The starting design is a 72-residue minibinder with three helices and an aspartate-rich N-terminal tail. Its target is a DUF3256 family protein from Bacteroidales, possibly just one domain of it, and at the outset the binder has no reliably predicted way of sitting against it.

Target sequence: MKRFFLFLFVCGALLPVQAQKMRDVFAHMPDSVLNLLTEYNRLDCIDFIENGQEAKVRNRLDGFSVLQKLTDNYLKLQLTASTEVEMKLLSGADSLEYIALSKTFSAPAKSSLVSLYTLDWKKLPLERYLKAPAFDAFWKQSASMTPAEADTLAALKQKMDLRLTTASFSDSDESLTFRLQPVQLEKEDSVKVSRQIQPLVYEWNRKQFVLPADKE

Starting design: HDDDDDDDGSEVIRQFIIAFIKAIRKTDDDDYDEAKLKSIAVDFAHKFLKSGNREDKQDALKELKEKLAKLQ

In silico complex, binder last:
């Protein structure tokens, strides 16, 4: 027979929700990205912080690492006494997602290294997604500066051969902030420079980090 | 009298290298790389001191940070 009706109950495909969370990205990170932490170290950090405990683990160098913050799309990790790590999940076009990572080294002057990955941890060419901040962009535009002050500032800029920058993510949006770290200056001159520099805040536009273009 | 001339940034670079060495603690591999870290530091200092312009110094600094990041 033919009579029937093989009535299959076709359940409409309930598509799984595919949103990645930072806890899962961190748990499944390849050890090669942060060599000091084992998979067990990362899982313990996640367990501790999600249970309201200090997420402190002994790393492979017999020192301590502390996961300081973990949200759905951001984490902050003190990897060693001299190295901090931040990670951010970025929503891209066409349902793509990216992992942005910053390592900041302290000595005591700070300097950051930024990396970008796909969700399966393939490293991306950062220059396609971020135009490195120009040194001159860190300096405030000031109409009240006297010619003598401008000359002094120009001379101080010439002393700064080593131009360190830090890069930090926000836990509340997809911005990336660069800050100039003045070095090679006497204390008095460092104070003068610090008054004349500003952070550069890049915004993520689903394809790349951009500075807001139209400012003064 | 003693801050005669640090205009090439070598003291800043030495402080980075020293802090990196201090932050890296050996596990049970006792030659984990004090020698390797010293080699990286010497290579960087030579590249940095031989640089003729700021762009080359920034490139050398980036290379140093990438090498240090691979050890952590």
């Amino acid at each position: 027979m033919k009579r029937f009706f093989l009535f299959l109950f076709v359940c409409g495909a309930l598509l799984p929700v595919q949103a990645q969370k930072m806890r899962d990205v961190f748990a499944h990170m390849p050890d090669s990205v942060l060599n000091l932490l084992t998979e067990y170290n990362r899982l313990d950090c996640i367990d501790f912080i999600e249970n309201g405990q200090e997420a402190k683990v002994r790393n492979r160098l017999d020192g301590f690492s502390v996961l300081q913050k973990l949200t759905d799309n951001y984490l902050k990790l003190q990897l060693t006494a001299s190295t901090e790590v931040e990670m951010k999940l970025l929503s891209g076009a066409d349902s793509l997602e990216y992992i942005a990572l910053s390592k900041t080294f302290s000595a005591p002057a700070k300097s950051s290294l930024v990396s970008l990955y796909t969700l399966d941890w393939k490293k991306l060419p950062l220059e396609r997604y971020l135009k490195a901040p120009a040194f001159d962009a860190f300096w405030k535009q000031s109409a009240s500066m006297t010619p003598a002050e401008a000359d002094t500032l120009a001379a101080l800029k010439q002393k700064m051969d080593l131009r360190l920058t830090t890069a930090s993510f926000s836990d509340s949006d997809e911005s990336l902030t660069f800050r100039l770290q003045p070095v090679q200056l006497e204390k008095e001159d460092s104070v003068k420079v610090s008054r004349q520099i500003q952070p550069l805040v890049y915004e993520w536009n689903r394809k790349q980090f951009v500075l807001p273009a139209d400012k003064e | 009298h003693d801050d005669d001339d640090d205009d090439d940034g070598s003291e800043v670079i030495r402080q980075f290298i020293i802090a990196f060495i201090k932050a890296i603690r050996k596990t049970d591999d006792d030659d984990y790389d004090e020698a390797k870290l010293k080699s990286i530091a010497v290579d960087f200092a030579h590249k940095f001191l031989k640089s003729g312009n700021r762009e080359d110094k920034q490139d050398a600094l980036k290379e140093l940070k990438e090498k240090l990041a691979k050890l952590q």

All structures and binding outcomes here are computed rather than measured, with designs judged by a model's score for the interface. Each design is made from, and compared with, the best so far, called the parent sequence.

The first design changes the binder's Leu61 to Tyr, in helix 3, and is inferior by the score. The side chain becomes larger and gains a hydroxyl, but neither version docks convincingly, so no contact explains the drop.

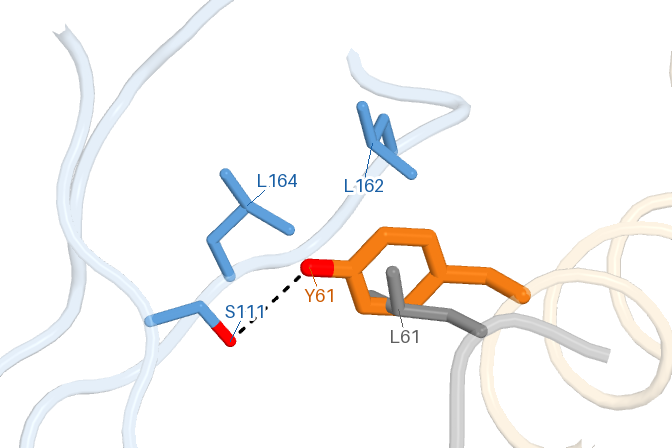
Binder Leu61 to Tyr near target Ser111, Leu162 and Leu164, with the old side chain gray, the new one orange and target residues blue. Throughout, dashed lines are the polar contacts of just the one model drawn; only those that persist from model to model count as bonds in the text.

Arg54 to Tyr, earlier in the same helix, also scores as inferior. An aromatic ring replaces a positive charge, and the binder's placement stays uncertain.

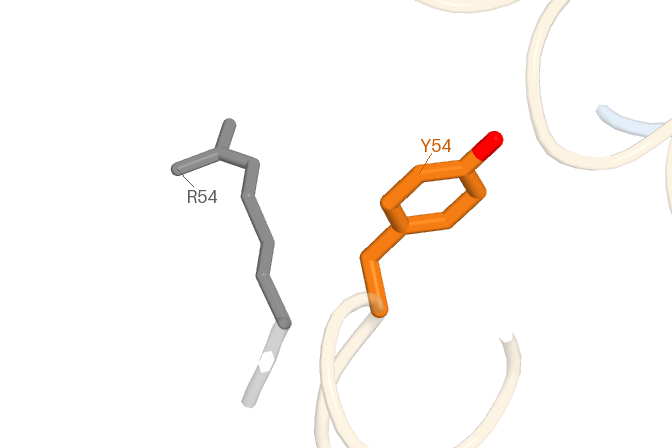
Arg54 to Tyr, with the old binder overlaid on the new pose and no target residue close enough to draw.

Pairing Arg54 to Lys with Gln58 to Asp gives an inferior design. The charge at 54 is kept and an acid appears one turn away, but without a dependable pose neither can be blamed individually.

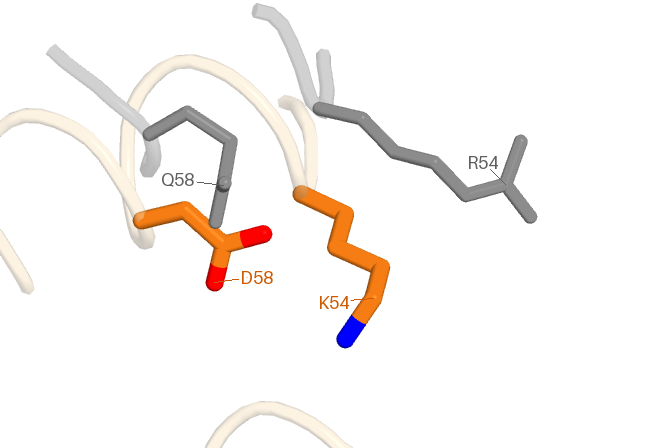
Arg54 to Lys and Gln58 to Asp, with the old binder overlaid on the new pose and no target residue in range.

Asp7 to Lys leaves the score about where it was. This reverses one charge in the acidic tail, and the complex remains poorly defined.

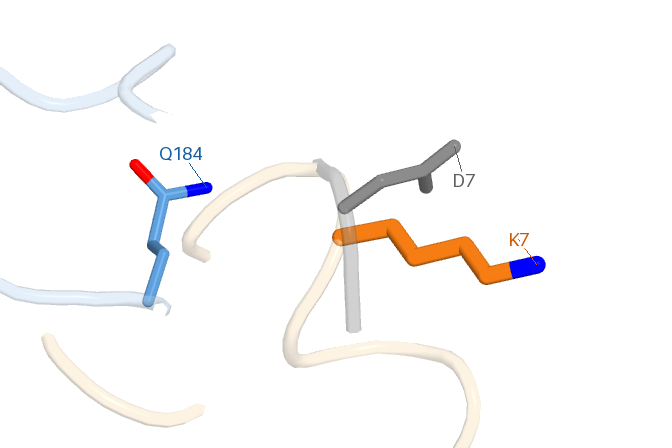
Asp7 to Lys, shown with target Gln184.

Asp7 to Lys together with Arg25 to Lys, in helix 1, is likewise on a par with the parent sequence. Lys7 now hydrogen bonds to the target's Gln184, but through its backbone, which needs no particular side chain. Lys25 finds no lasting partner.

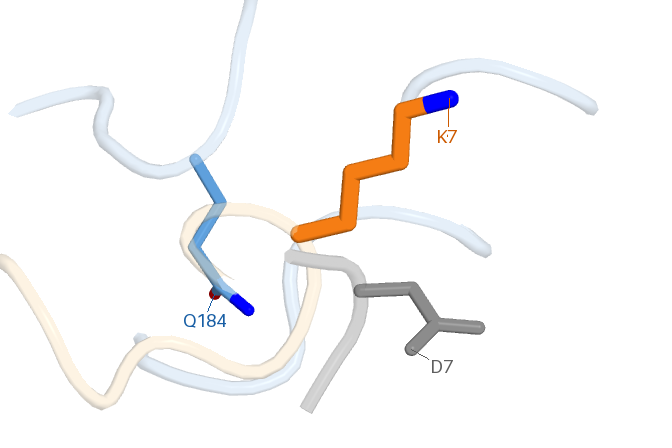
Asp7 to Lys in the two-substitution design, beside target Gln184.

With Arg54 to Leu and Lys65 to Tyr, the score is inferior. Helix 3 gives up two positive charges for more hydrophobic side chains, and the docking is too uncertain to say why that hurts. Every design so far that replaces Arg54 has fallen behind, though only the tyrosine was tested alone.

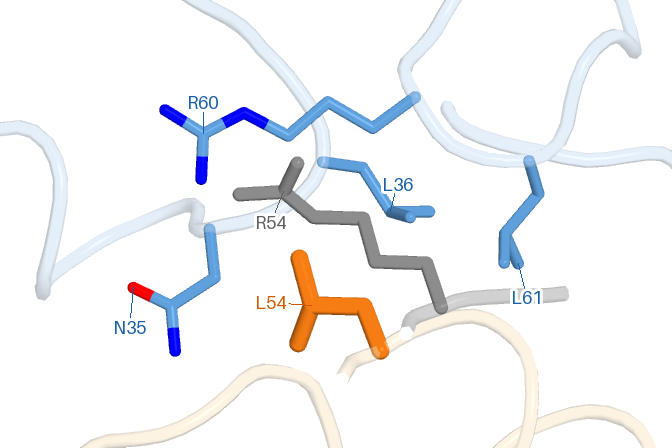
Arg54 to Leu, with the old binder overlaid on the new pose, near target Asn35, Leu36, Arg60 and Leu61.

Ala35 to Asp, in helix 2, makes no real difference to the score. The new carboxylate has no consistent contact with the target. The starting design is still the parent sequence.

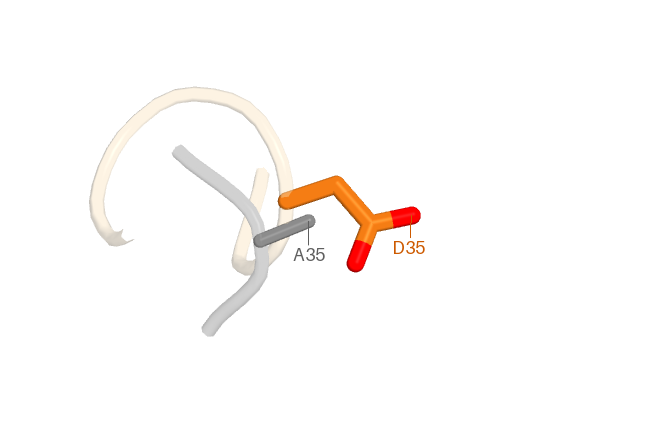
Ala35 to Asp, with the old binder overlaid on the new pose and no target residue nearby.

Ala23 to Glu with Ile24 to Tyr, neighbors in helix 1, proves superior by the score. The binder now has a defined pose. Glu23 lies against the target's Thr80 and hydrogen bonds to Thr80, Ser82 and the backbones of Ala81 and Ser82, while Tyr24 rests on the target's Leu61. A carboxylate can accept bonds from hydroxyls and backbone amides, as alanine's methyl cannot, and a ring makes a broad cover for leucine. Either may drive the gain, and both enter the parent sequence.

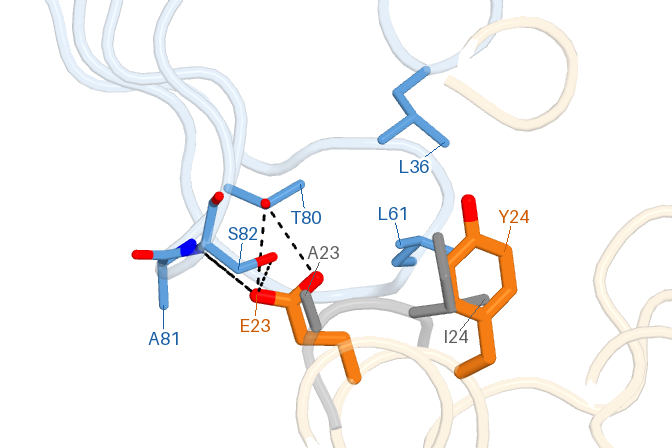
Ala23 to Glu and Ile24 to Tyr, with target Leu36, Leu61, Thr80, Ala81 and Ser82.

Thr27 to Asn and Tyr32 to Asp, in the loop after helix 1, score level with the new parent sequence. Tyr32 had bonded to the backbone of the target's Asn35 and leaned on its Leu36 and Leu61; Asp32 keeps none of this. However, Asn27 packs against that Leu61, where Thr27 only grazed the target's Arg60, and the binder's Asp33 gains a salt bridge to Arg60. Gains and losses may cancel, and the pair is not kept.

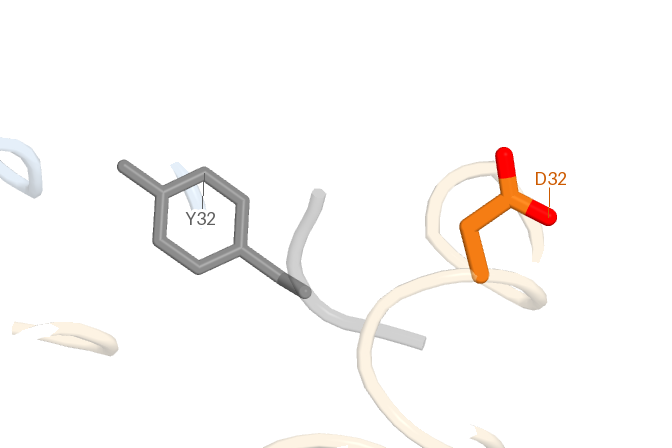
Tyr32 to Asp, with the old binder overlaid on the new pose and no target residue close enough to show.

Leu71 to Tyr, at the end of helix 3, comes out inferior. The leucine only brushed the target's Asn35 and Leu36, yet with tyrosine the pose becomes unreliable. The ring may be too bulky here, though such light contacts do not settle it.

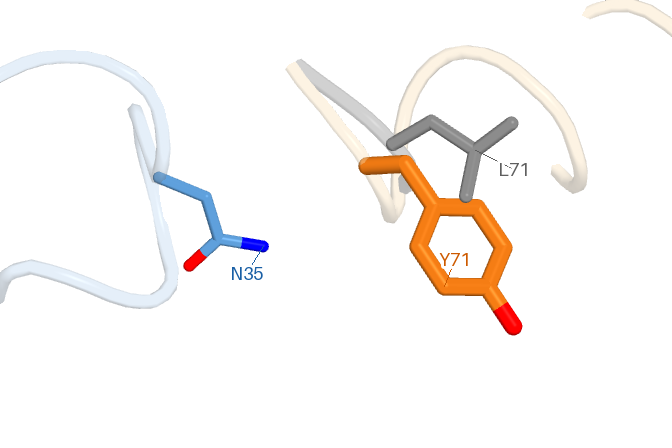
Leu71 to Tyr beside target Asn35.

Lys26 to Glu, in helix 1, combined with Glu66 to Ser, in helix 3, is far inferior by the score. Lys26 had no regular partner, whereas Glu66 lay against the target's Leu113, and the variant has no trustworthy pose. Serine may be too short for that packing and is also a poorer helix former, but the charge reversal at 26 could contribute too.

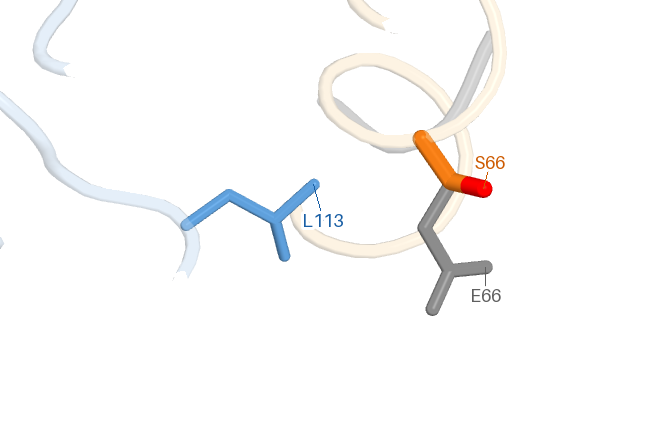
Glu66 to Ser beside target Leu113.

Glu23 to Asp alongside Lys26 to Glu yields an inferior score. The shorter acid still bonds to the target's Thr80 and Ser82 but loses the Ala81 backbone, and Glu26 just skims the target's Leu61. Binder Thr27 gains packing on that leucine, while Tyr32 and Arg54 lose bonds to the backbones of target Asn35 and Gln158. Reduced reach at 23 could matter, but so could Glu26, which this design shares with the previous one.

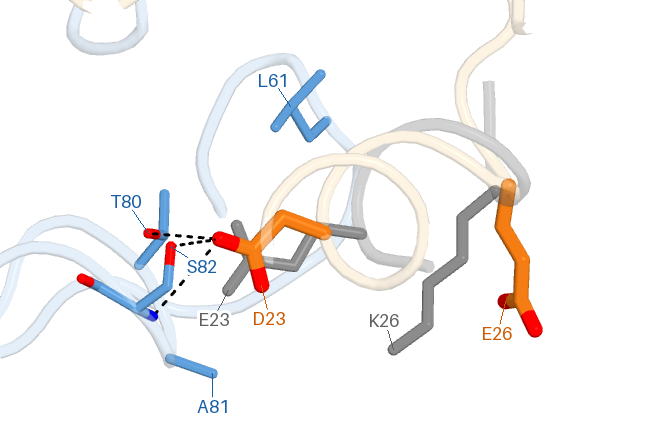
Glu23 to Asp and Lys26 to Glu, with target Leu61, Thr80, Ala81 and Ser82.

Lys65 to Phe, in helix 3, is superior by a wide margin. The lysine lay on the target's Phe105 and hydrogen bonded to Ser111 and the Ser112 backbone. Phenylalanine gives up those bonds and packs against Phe105 and Ser111, plausibly covering this surface without the cost of partly burying a charge. Elsewhere, binder Thr27 settles on target Leu61, and Phe48 and Arg54 gain contacts with target Asp161, although Glu23 loses several hydrogen bonds. Tyrosine at 65 brought no such gain earlier, but it came with Arg54 to Leu and a parent sequence lacking a defined pose. Phe65 is carried forward.

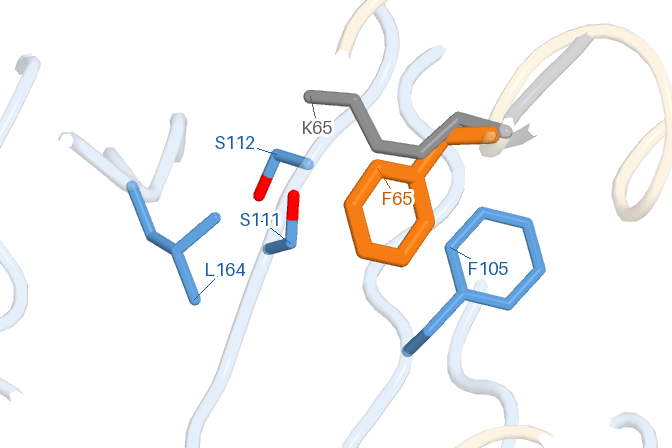
Lys65 to Phe among target Phe105, Ser111, Ser112 and Leu164.

Asp5 to Ser leaves the score essentially unchanged. Neither residue holds a contact with the target, consistent with this part of the tail lying outside the interface.

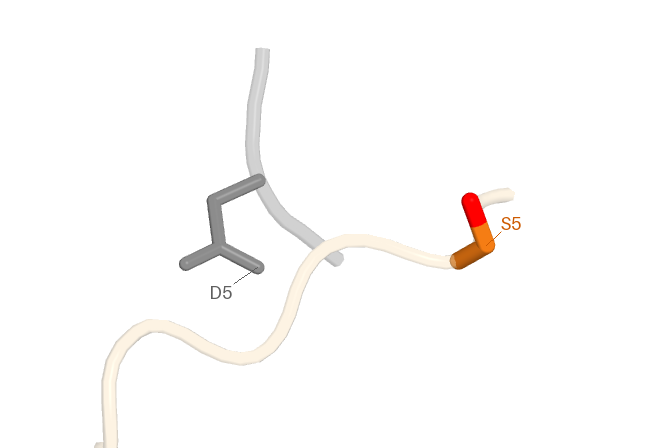
Asp5 to Ser, with the old binder overlaid on the new pose and no target residue within reach.

At the C-terminus, Gln72 to Glu is comparable to the parent sequence. Both residues make backbone bonds to the target's Asn35 and Leu36, pack on Leu36 and hydrogen bond to Thr83. Glu72 adds packing on Thr83, and binder Tyr32 gains contact with target Leu61, to no clear benefit. The similar shapes of amide and acid probably explain the tie, and Gln72 stays.

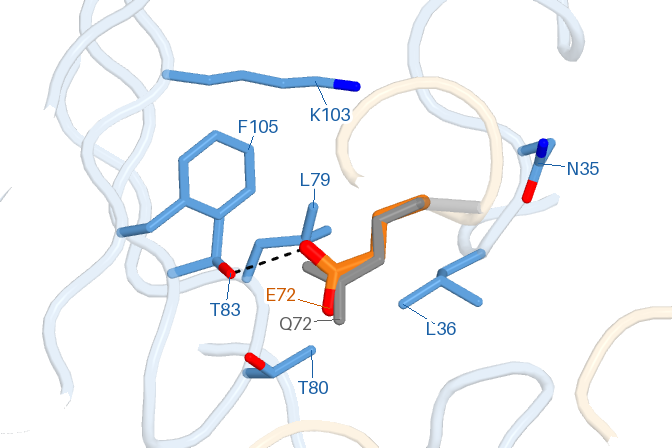
Gln72 to Glu, with target Asn35, Leu36, Leu79, Thr80, Thr83, Lys103 and Phe105.

Phe20 to Leu, in helix 1, gives a design that is superior by the score. Both side chains press on the target's Phe105, so the differences lie elsewhere. Binder Phe16 gains packing on target Ser111, and Glu23 recovers its bonds to Thr80 and the Ser82 backbone, while binder Leu61 loses contact with target Leu162. The smaller residue may let helix 1 seat more comfortably. Leu20 is kept.

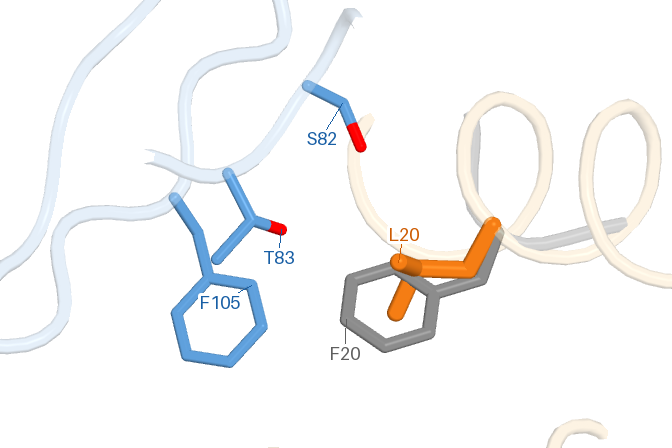
Phe20 to Leu near target Ser82, Thr83 and Phe105.

This design is the best overall. It carries Ala23 to Glu, Ile24 to Tyr, Lys65 to Phe and Phe20 to Leu, is far superior to the start by the score, and has a confidently predicted interface.

Final design: HDDDDDDDGSEVIRQFIIALIKEYRKTDDDDYDEAKLKSIAVDFAHKFLKSGNREDKQDALKELFEKLAKLQ

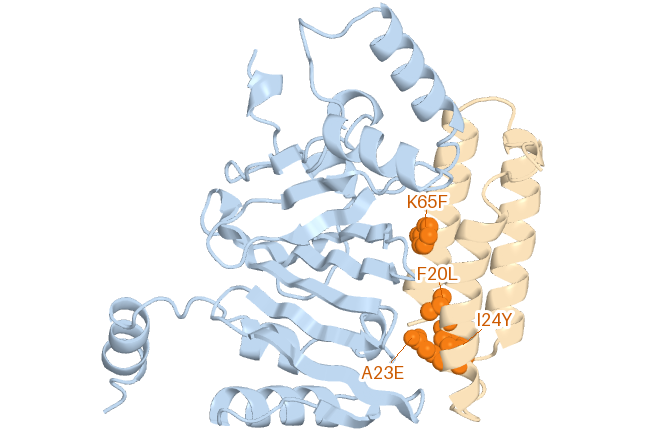
The whole final complex, with the target pale blue, the binder pale orange and the side chains that differ from the start as orange spheres.

The predictions favor a binder that surrounds the target's Phe105 with nonpolar side chains from helices 1 and 3: Phe16, Leu20, Phe65, Leu68 and Ala69. Single substitutions support phenylalanine over lysine at 65 and leucine over phenylalanine at 20, suggesting that fit matters as well as hydrophobicity. Alongside, binder Val12, Ile13 and Phe48 cover target Leu162, and binder Phe16 and Leu61 cover Leu164.

At the edge, the predictions favor glutamate at 23, facing the target's Thr80 and Ser82, together with tyrosine at 24 on its Leu61. The final model also pairs binder Asp29 and Asp31 with target Arg60, and binder Arg54 and Lys57 with target Asp161, though the worth of these salt bridges is not isolated. Tail positions 5 and 7 and the C-terminal residue tolerate the substitutions tried.

The predictions argue against tyrosine at binder position 71 and against glutamate at 26 combined with either Asp23 or Ser66. They also disfavor tyrosine at 61 and the designs replacing Arg54, with the caution that these were tested only before the binder had a defined pose.